# Designing a minibinder against UPF0270 protein H744_2c0555

The target is UPF0270 protein H744_2c0555, from Gammaproteobacteria.

Target sequence: MNIPWQDIDPETLTNLIEHFVLREGTDYGERELSLAAKVARVRQQLESGEAVIVYSELHETIDIKSKRQLGHR

Starting binder sequence: SNPFAGLSKEERYAEAFRIADEARKRGGSSPEFADLLTNFEVLVSFARHALSNKEIVERFRRRQLGRLEEKIKTGNFSEEEKRVLRLNIEFLKQ

A model of the two together, with the target as the first chain:
């Protein structure tokens, strides 16, 4: 189920992005960047449409998926 | 009792966010609890601002309610965490 990022309060959207980044924070790839920089990158991806917010019933969580992860190029 | 009784709509939203924020700050919670809190906050925000499709909001609310009720029964949560999840359920039931 897709959740338009535009329908989420900006403060709540920031909290969601931070949660996503921290949940993925054991991921080694972005450890050189600050939390704020990682959050800004994800926000830009959402605003450009390169990423979308989804609720996954299978994984029972809200997730942020890129077009690549959704099989789009 | 119901902490949302007697509150205005805006006060209800503020109280729900406050309870979730306090629970997150306590620390020591499972990733599953953190995910449930985040899902709840997104739902509340989406419901508050969804101008165009009440049916999508209602579907999201019903799914989140069912999920919370199931996870309280099956999850590894402290009694304090369960209390917070029950408050989230109370808010969503109206």
């Amino acid at each position: 189920m897709n959740i338009p990022w535009q329908d989420i309060d900006p403060e709540t959207l920031t909290n969601l992005i931070e949660h996503f980044v921290l949940r993925e924070g054991t991921d080694y790839g972005e450890r050189e960047l600050s939390l704020a920089a990682k959050v800004a990158r994800v926000r830009q991806q959402l605003e450009s449409g390169e990423a979308v917010i989804v609720y996954s019933e299978l994984h029972e969580t809200i997730d942020i998926k890129s077009k690549r992860q959704l099989g789009h190029r | 009792s119901n902490p949302f009784a007697g509150l205005s709509k805006e006060e209800r939203y503020a109280e729900a966010f406050r309870i979730a924020d306090e629970a997150r700050k306590r620390g020591g919670s499972s990733p599953e609890f953190a995910d449930l809190l985040t899902n709840f906050e997104v739902l509340v925000s989406f419901a508050r601002h969804a101008l165009s499709n009440k049916e999508i909001v209602e579907r999201f609310r019903r799914r989140q309610l069912g999920r919370l009720e199931e996870k309280i029964k099956t999850g590894n949560f402290s009694e304090e965490e369960k209390r917070v999840l029950r408050l989230n359920i109370e808010f969503l039931k109206q």

None of these binders has been made or tested; all structures and effects on binding are predictions.

1. What happens if the binder takes Asp35 to Ser in helix 2 and Phe60 to Arg in helix 3? The variant ranks far worse than the starting design, which remains the running best. Asp35 hydrogen-bonds to target His19 and forms a salt bridge with target Arg23, while Phe60 rests against the target's Met1, Ile3 and Ile62. The variant cannot be placed reliably, but losing a charge pair and putting a charge among nonpolar groups could both be costly.

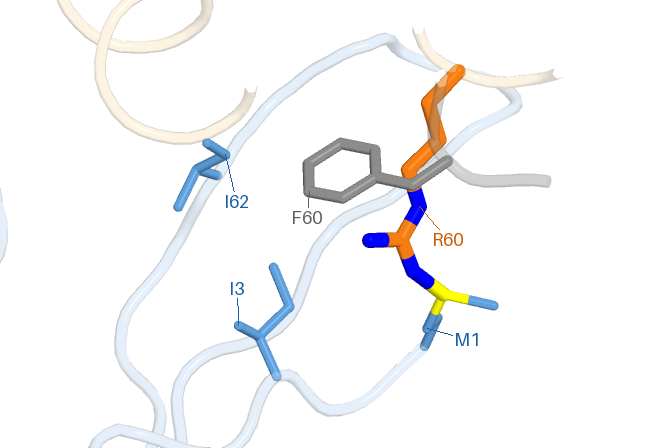
Phe60 to Arg beside target Met1, Ile3 and Ile62, with the old side chain gray, the new one orange and target residues blue. The close-ups each come from a single predicted structure, whose polar contacts are dashed; the text follows the consensus of the predictions, so the two can differ.

2. What about Asn39 to Val in helix 2, paired with Phe60 to Gln? The calculation disfavors the pair. Binder Asn39 lies against target Ile62 and hydrogen-bonds to its backbone, a bond that a valine side chain cannot make. Glutamine, although neutral, probably suits the nonpolar patch less than a phenyl ring does. Where either new side chain settles is uncertain.

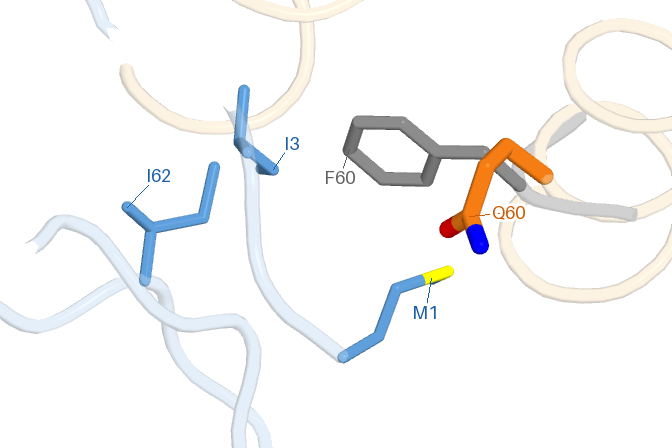
Phe60 to Gln, overlaid on the earlier design's pose, with target Met1, Ile3 and Ile62.

3. How does the binder fare with Asp35 to Phe and Glu41 to Ile in helix 2, plus Lys71 to Val in helix 3? It ranks far worse, and its position on the target is unresolved. In the running best, Glu41 only grazes target Thr12 and Asn15, and Lys71 has no lasting partner. Suspicion therefore falls on losing Asp35's polar bonds, though that edit is not isolated.

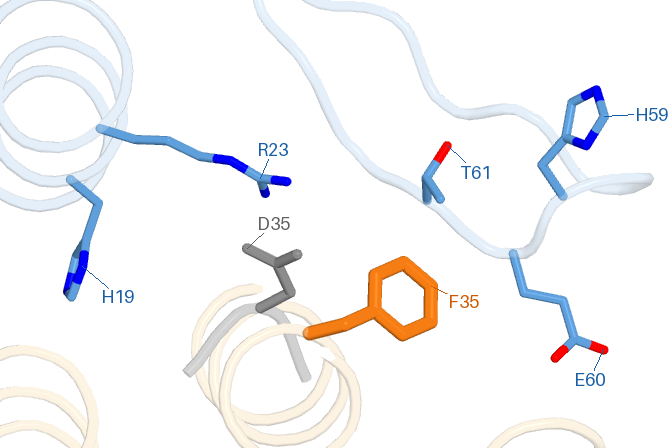
Asp35 to Phe with target His19, Arg23, His59, Glu60 and Thr61.

4. Where do Asn39 to Ala and Phe60 to Trp leave the design? It ranks about the same, and neither edit is kept. Alanine gives up the backbone hydrogen bond and hardly reaches target Ile62, whereas tryptophan retains the phenylalanine's partners and adds target Tyr55. Binder Asp21 also comes near the like-charged target Glu11. Gains and losses may cancel, and position 60 appears to tolerate a larger aromatic ring.

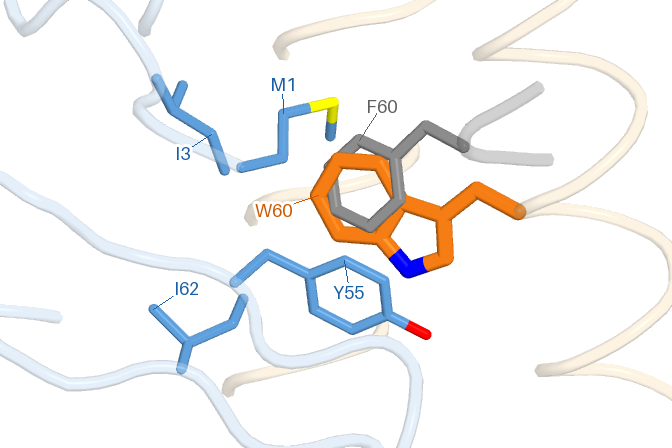
Phe60 to Trp among target Met1, Ile3, Tyr55 and Ile62.

5. What follows from Val42 to Lys in helix 2, with Phe60 to Glu and Arg67 to Phe in helix 3? The set is computed to be strongly unfavorable. Binder Val42 normally sits against target Leu16 and Ile62, and Arg67 pairs with target Glu60. No dependable arrangement emerges, but charges at positions 42 and 60 would plausibly have to shed water with only nonpolar neighbors in return.

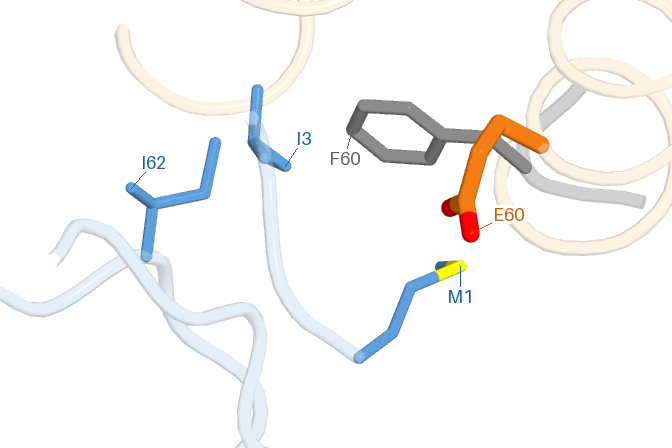
Phe60 to Glu, superimposed on the earlier design's pose, near target Met1, Ile3 and Ile62.

6. Do Val42 to Leu, Phe46 to Tyr and Arg67 to Lys make a difference? They do: the variant ranks worse. Phe46, in binder helix 2, lies against target Ile3, Pro4 and Asp7. Each replacement resembles the original, yet extra bulk at 42, a hydroxyl at 46 or shorter reach at 67 might disturb the fit. The modelled complex is too uncertain to say which.

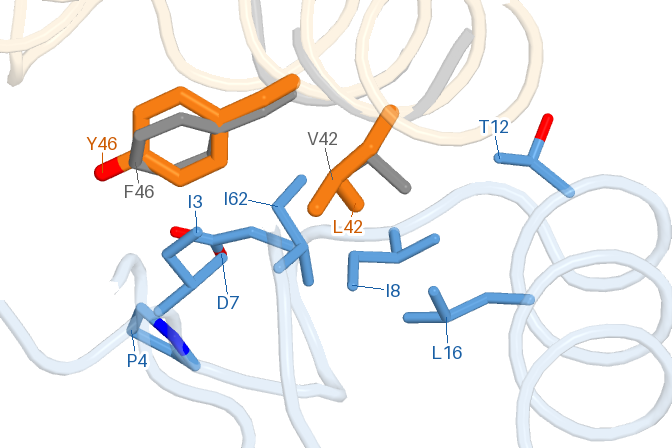
Val42 to Leu and Phe46 to Tyr, with target residues including Ile3, Pro4, Asp7, Leu16 and Ile62.

7. How are Ala34 to His, Glu41 to Lys and Ser45 to Asp, all in helix 2, received? They are heavily disfavored by the calculation. Binder Ala34 and Glu41 make only glancing contact, but Ser45 touches target Thr12 and hydrogen-bonds to both the backbone and side chain of target Asp9. Aspartate would replace that donor with a repelling charge, a reasonable explanation although the new contacts are unknown.

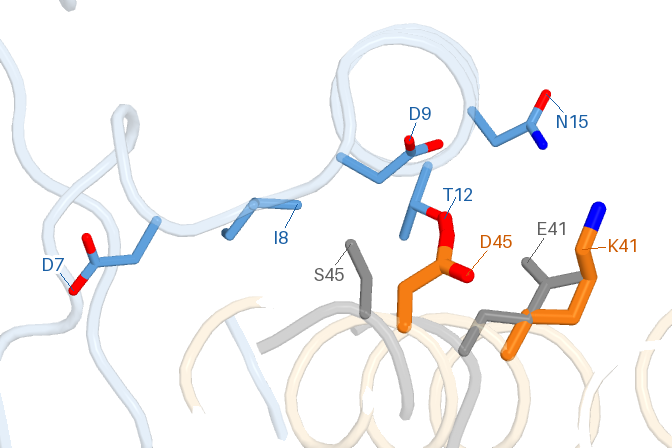
Ser45 to Asp and Glu41 to Lys, with target Asp7, Ile8, Asp9, Thr12 and Asn15.

8. What if Ser45 to His comes with Phe17 to Tyr in helix 1? This ranks worse, with no trustworthy placement. Binder Phe17 merely brushes target Thr12, so there is more to lose at position 45. Histidine can donate a hydrogen bond, but its ring may not fit where serine's small hydroxyl meets target Asp9.

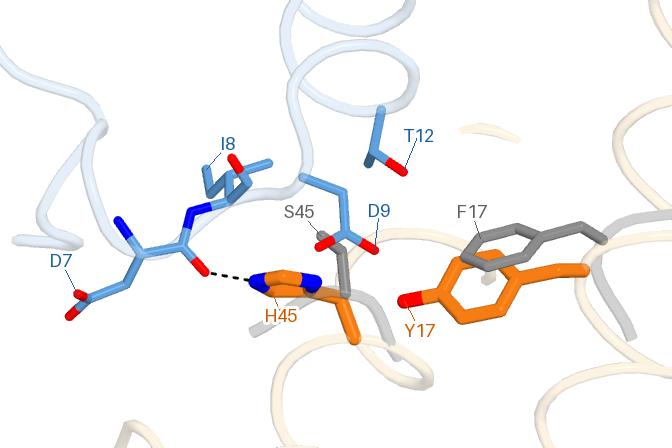
Ser45 to His and Phe17 to Tyr near target Asp7, Ile8, Asp9 and Thr12.

9. Which way do Phe46 to Arg and, in helix 3, Arg63 to Trp move the design? They are computed to be unfavorable. The binder gives up the ring that covers target Ile3 and Pro4, along with the arginine that forms a salt bridge to target Glu57. The resulting geometry is unclear, but each site seems to receive chemistry better suited to the other.

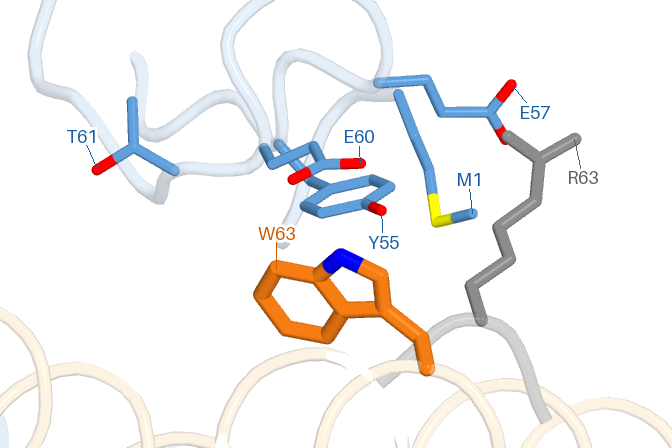
Arg63 to Trp with target Met1, Tyr55, Glu57, Glu60 and Thr61.

10. And Phe46 to Asn together with Lys71 to Tyr? The variant ranks worse and cannot be positioned with confidence. Since binder Lys71 has no stable contact to lose, the simpler reading is that small, polar asparagine cannot replace a broad ring against the target's N-terminal loop. An effect of the new tyrosine remains possible.

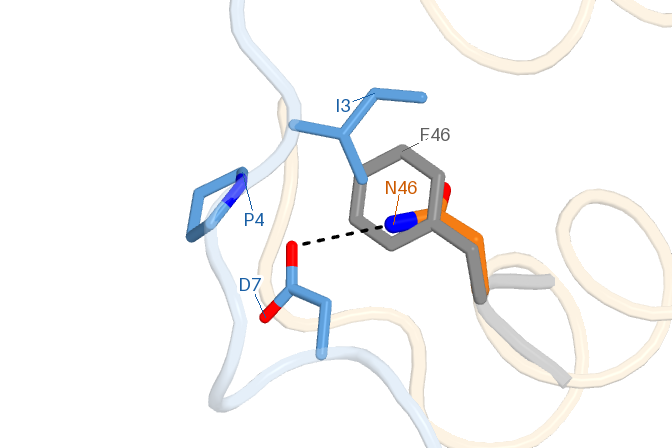
Phe46 to Asn beside target Ile3, Pro4 and Asp7.

11. What comes of Ala34 to Val and Thr38 to Met in helix 2, with Arg67 to Phe? The calculation favors this variant, which becomes the running best. Methionine keeps threonine's contacts with target Leu16 and His19 and extends to Asn15. Binder Phe67 still lies against target Glu60, without the salt bridge, and Val34, like alanine, scarcely meets target His19. Binder Leu43 also gains contact with target Tyr55 and Ile62. Broader packing is a likely reason, though no single edit can claim it.

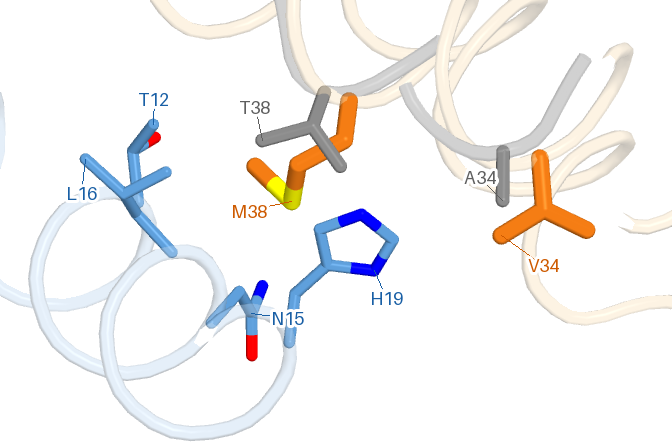
Thr38 to Met and Ala34 to Val, with target Thr12, Asn15, Leu16 and His19.

12. How does that design respond to Glu41 to Gln, Arg48 to His and His49 to Tyr along helix 2? It ranks worse. Position 41 stays at the fringe of target Thr12, His48 loses arginine's faint contact with target Asp9, and Tyr49 touches target Asp9 as well as Asp7. Binder Asn39 gains a hydrogen bond to the backbone of target Glu60, while binder Arg63 stops packing against that residue. These mixed changes do not clearly explain the result.

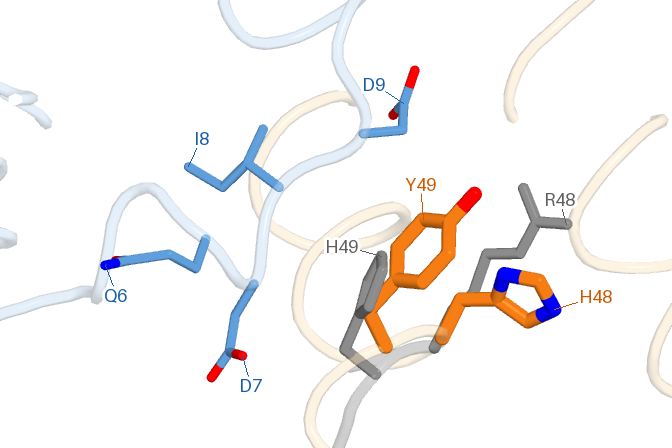
His49 to Tyr and Arg48 to His beside target Gln6, Asp7, Ile8 and Asp9.

13. What is the effect of Met38 to Thr combined with Arg63 to Ile? It is computed to be unfavorable. Threonine no longer reaches target Asn15, although binder Arg24 now does. Isoleucine rests on target Tyr55 and Glu57, but lacks arginine's hydrogen bond to the Glu57 backbone and its salt bridge, here with target Glu60. Reduced reach at 38, lost polar bonds at 63 or both could be responsible.

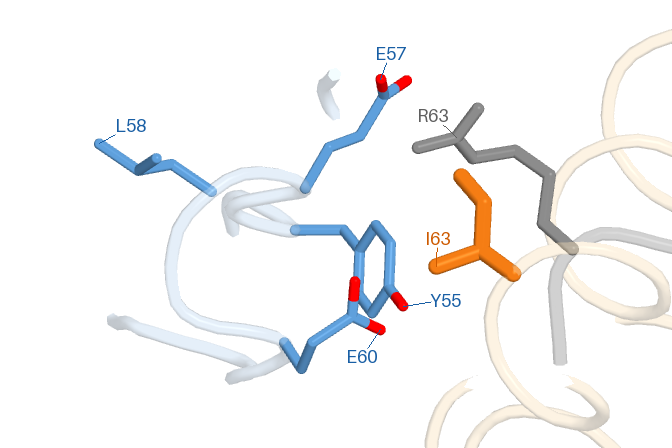
Arg63 to Ile with target Tyr55, Glu57, Leu58 and Glu60.

14. Where does a variant with Val34 to Lys in helix 2 and Ile56 to Glu in helix 3 land? It ranks better, and both edits are carried forward. Their own contacts offer no explanation: position 34 still only skims target His19, and position 56 has no regular partner. Elsewhere, binder Asp21 gains a hydrogen bond to target Asn15, Asn39 gains one to the target's Glu60 backbone, and Phe46 reaches target Met1. Packing lapses between Phe17 and target Thr12 and between Arg63 and target Glu60. The benefit may be indirect.

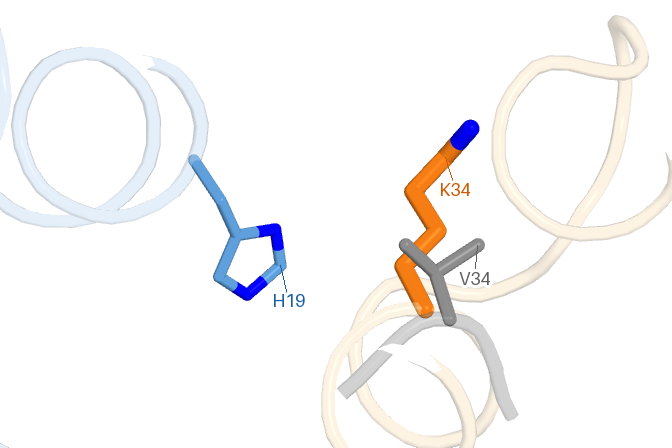
Val34 to Lys near target His19.

15. How do Phe17 to Trp and Met38 to Ala compare with the running best? They are disfavored by the calculation. Tryptophan meets target Glu11 and Thr12 and hydrogen-bonds to the latter, while alanine keeps target His19 but loses Asn15 and Leu16. Binder Glu41, Ser45 and Phe60 pick up contacts, and Phe46 leaves target Met1. The gains apparently fail to make up for the surface that methionine covers.

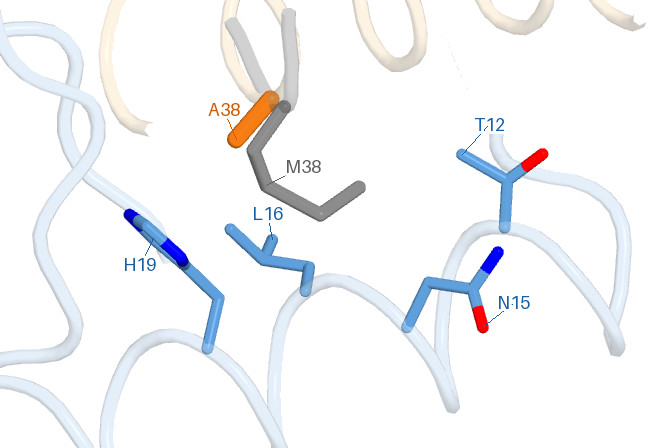
Met38 to Ala with target Thr12, Asn15, Leu16 and His19.

16. What do Arg24 to Asn in helix 1 and Asp35 to Pro bring? The variant ranks far worse, leaving its placement in doubt. Binder Arg24 has only slight contact with target Asn15 and His19. Proline, however, removes the carboxylate that engages target His19 and Arg23, and it lacks the backbone NH that helps hold a helix together, making it the likelier cause.

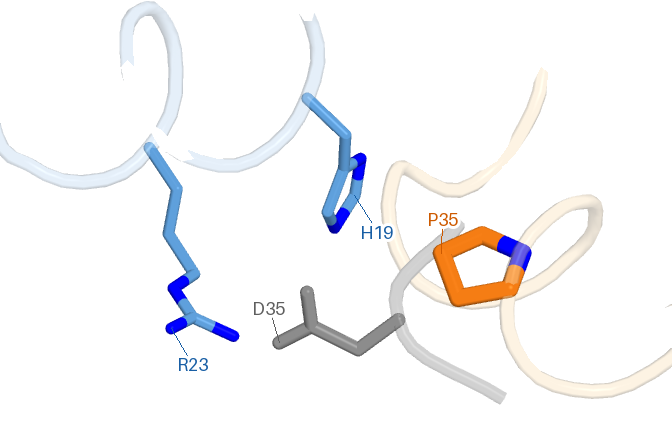
Asp35 to Pro, laid over the earlier design's pose, with target His19 and Arg23.

17. What if the edits are Asn39 to Glu and His49 to Lys? The calculation strongly disfavors them. Glutamate touches target Thr61 and Ile62 but loses the hydrogen bond to the target's Glu60 backbone. Lysine runs along target Asp7, Ile8 and Asp9, trading histidine's bond to Asp9 for one to the target's Gln6 backbone. Binder Ser45 and Phe60 gain packing, while Leu43 loses target Tyr55 and Ile62 and Phe46 loses target Met1. The original bonds and packing seem to be worth more than their replacements.

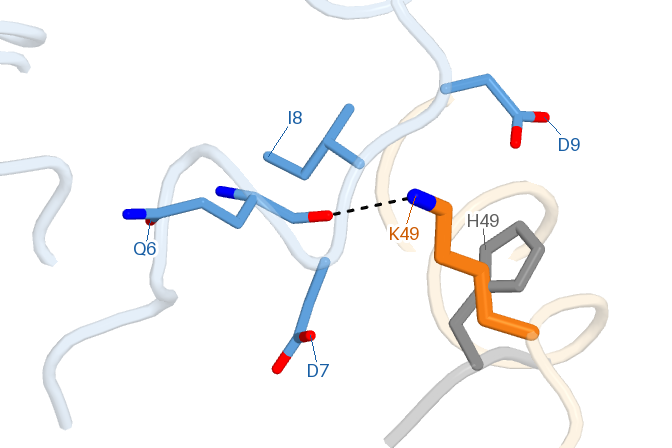
His49 to Lys alongside target Gln6, Asp7, Ile8 and Asp9.

18. How does Asp35 to His do alongside His49 to Tyr? The pair is computed to be highly unfavorable. Binder His35 still hydrogen-bonds to target His19 and touches target Arg23, but the salt bridge is gone. Tyr49 rests on target Asp9 without bonding to it and leaves target Asp7. Binder Arg63 also loses its bridge to target Glu57, although Phe60 gains packing. Every variant lacking Asp35 ranks far worse, suggesting that its charge matters, though each carries other edits too.

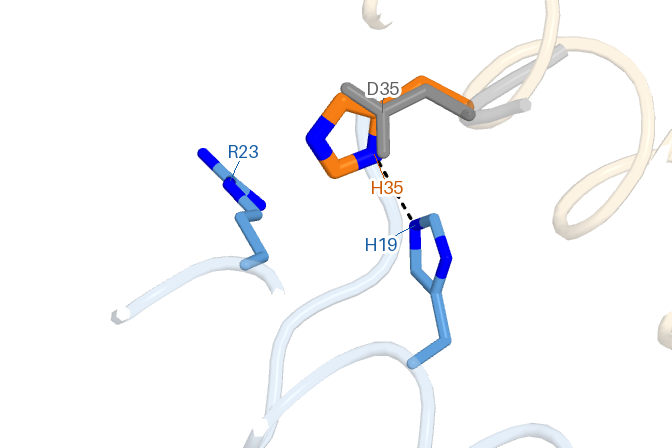
Asp35 to His beside target His19 and Arg23.

19. What happens with Asp21 to Asn and Lys25 to Arg, both in helix 1? The variant ranks better and becomes the running best. Asparagine preserves the hydrogen bond to target Asn15. Where lysine hardly reaches that residue, arginine hydrogen-bonds to it and forms a salt bridge with target Glu18. Binder Arg24 settles against target His19 and Glu41 bonds to target Thr12, while Leu43 loses target Ile62. Removing a negative charge and adding arginine's several donors plausibly suits this acidic target helix.

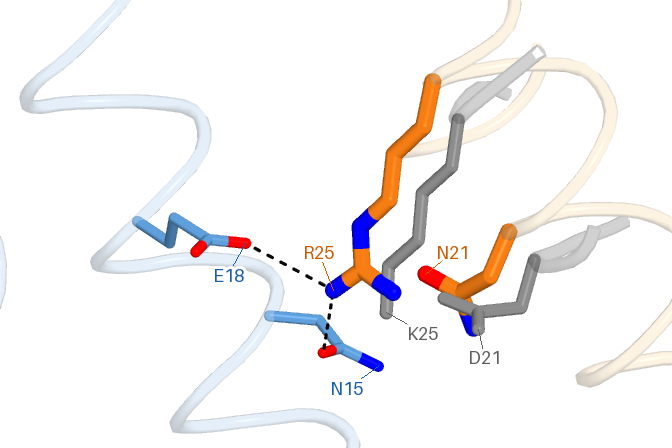
Lys25 to Arg and Asp21 to Asn with target Asn15 and Glu18.

That variant is the best overall, ranking far better than the start, with a confidently predicted interface. It carries Asp21 to Asn, Lys25 to Arg, Ala34 to Lys, Thr38 to Met, Ile56 to Glu and Arg67 to Phe.

Final binder sequence: SNPFAGLSKEERYAEAFRIANEARRRGGSSPEFKDLLMNFEVLVSFARHALSNKEEVERFRRRQLGFLEEKIKTGNFSEEEKRVLRLNIEFLKQ

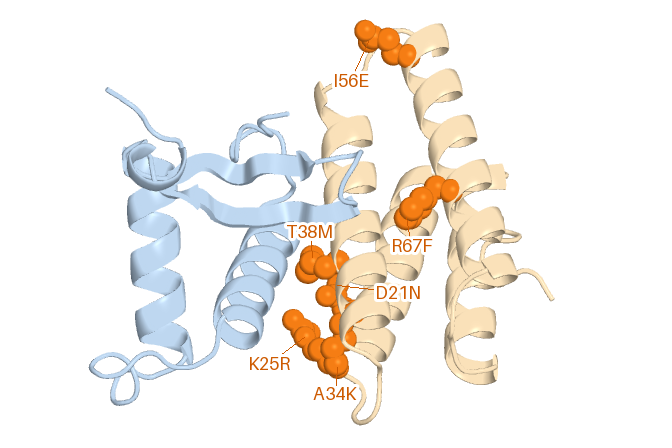
The final complex, with the target pale blue, the binder pale orange and side chains that differ from the start as orange spheres.

What, then, does this target want from a binder? The predictions favor an interface carried by helix 2, though edits always come in groups, so individual preferences are inferred. They favor aspartate at 35 facing target His19 and Arg23, a long nonpolar side chain at 38 over target Asn15, Leu16 and His19, and compact valine at 42 against target Leu16 and Ile62. Binder Asn39 supplies an amide for the target's strand backbone, Phe46 a ring for its N-terminal loop, and Ser45, Arg48 and His49 polar partners for target Asp9.

On the flanks, the predictions favor donors at binder positions 21 and 25 for target Asn15, with positive charges at 25, 63 and 71 opposite target Glu18, Glu57 and Glu60, respectively. Position 60 fares best as an aromatic residue, although it is not among the final design's main contacts. The predictions argue against replacing binder Asp35, putting charges at 42, 46 or 60, shortening Met38, or placing an acid at 39 or 45.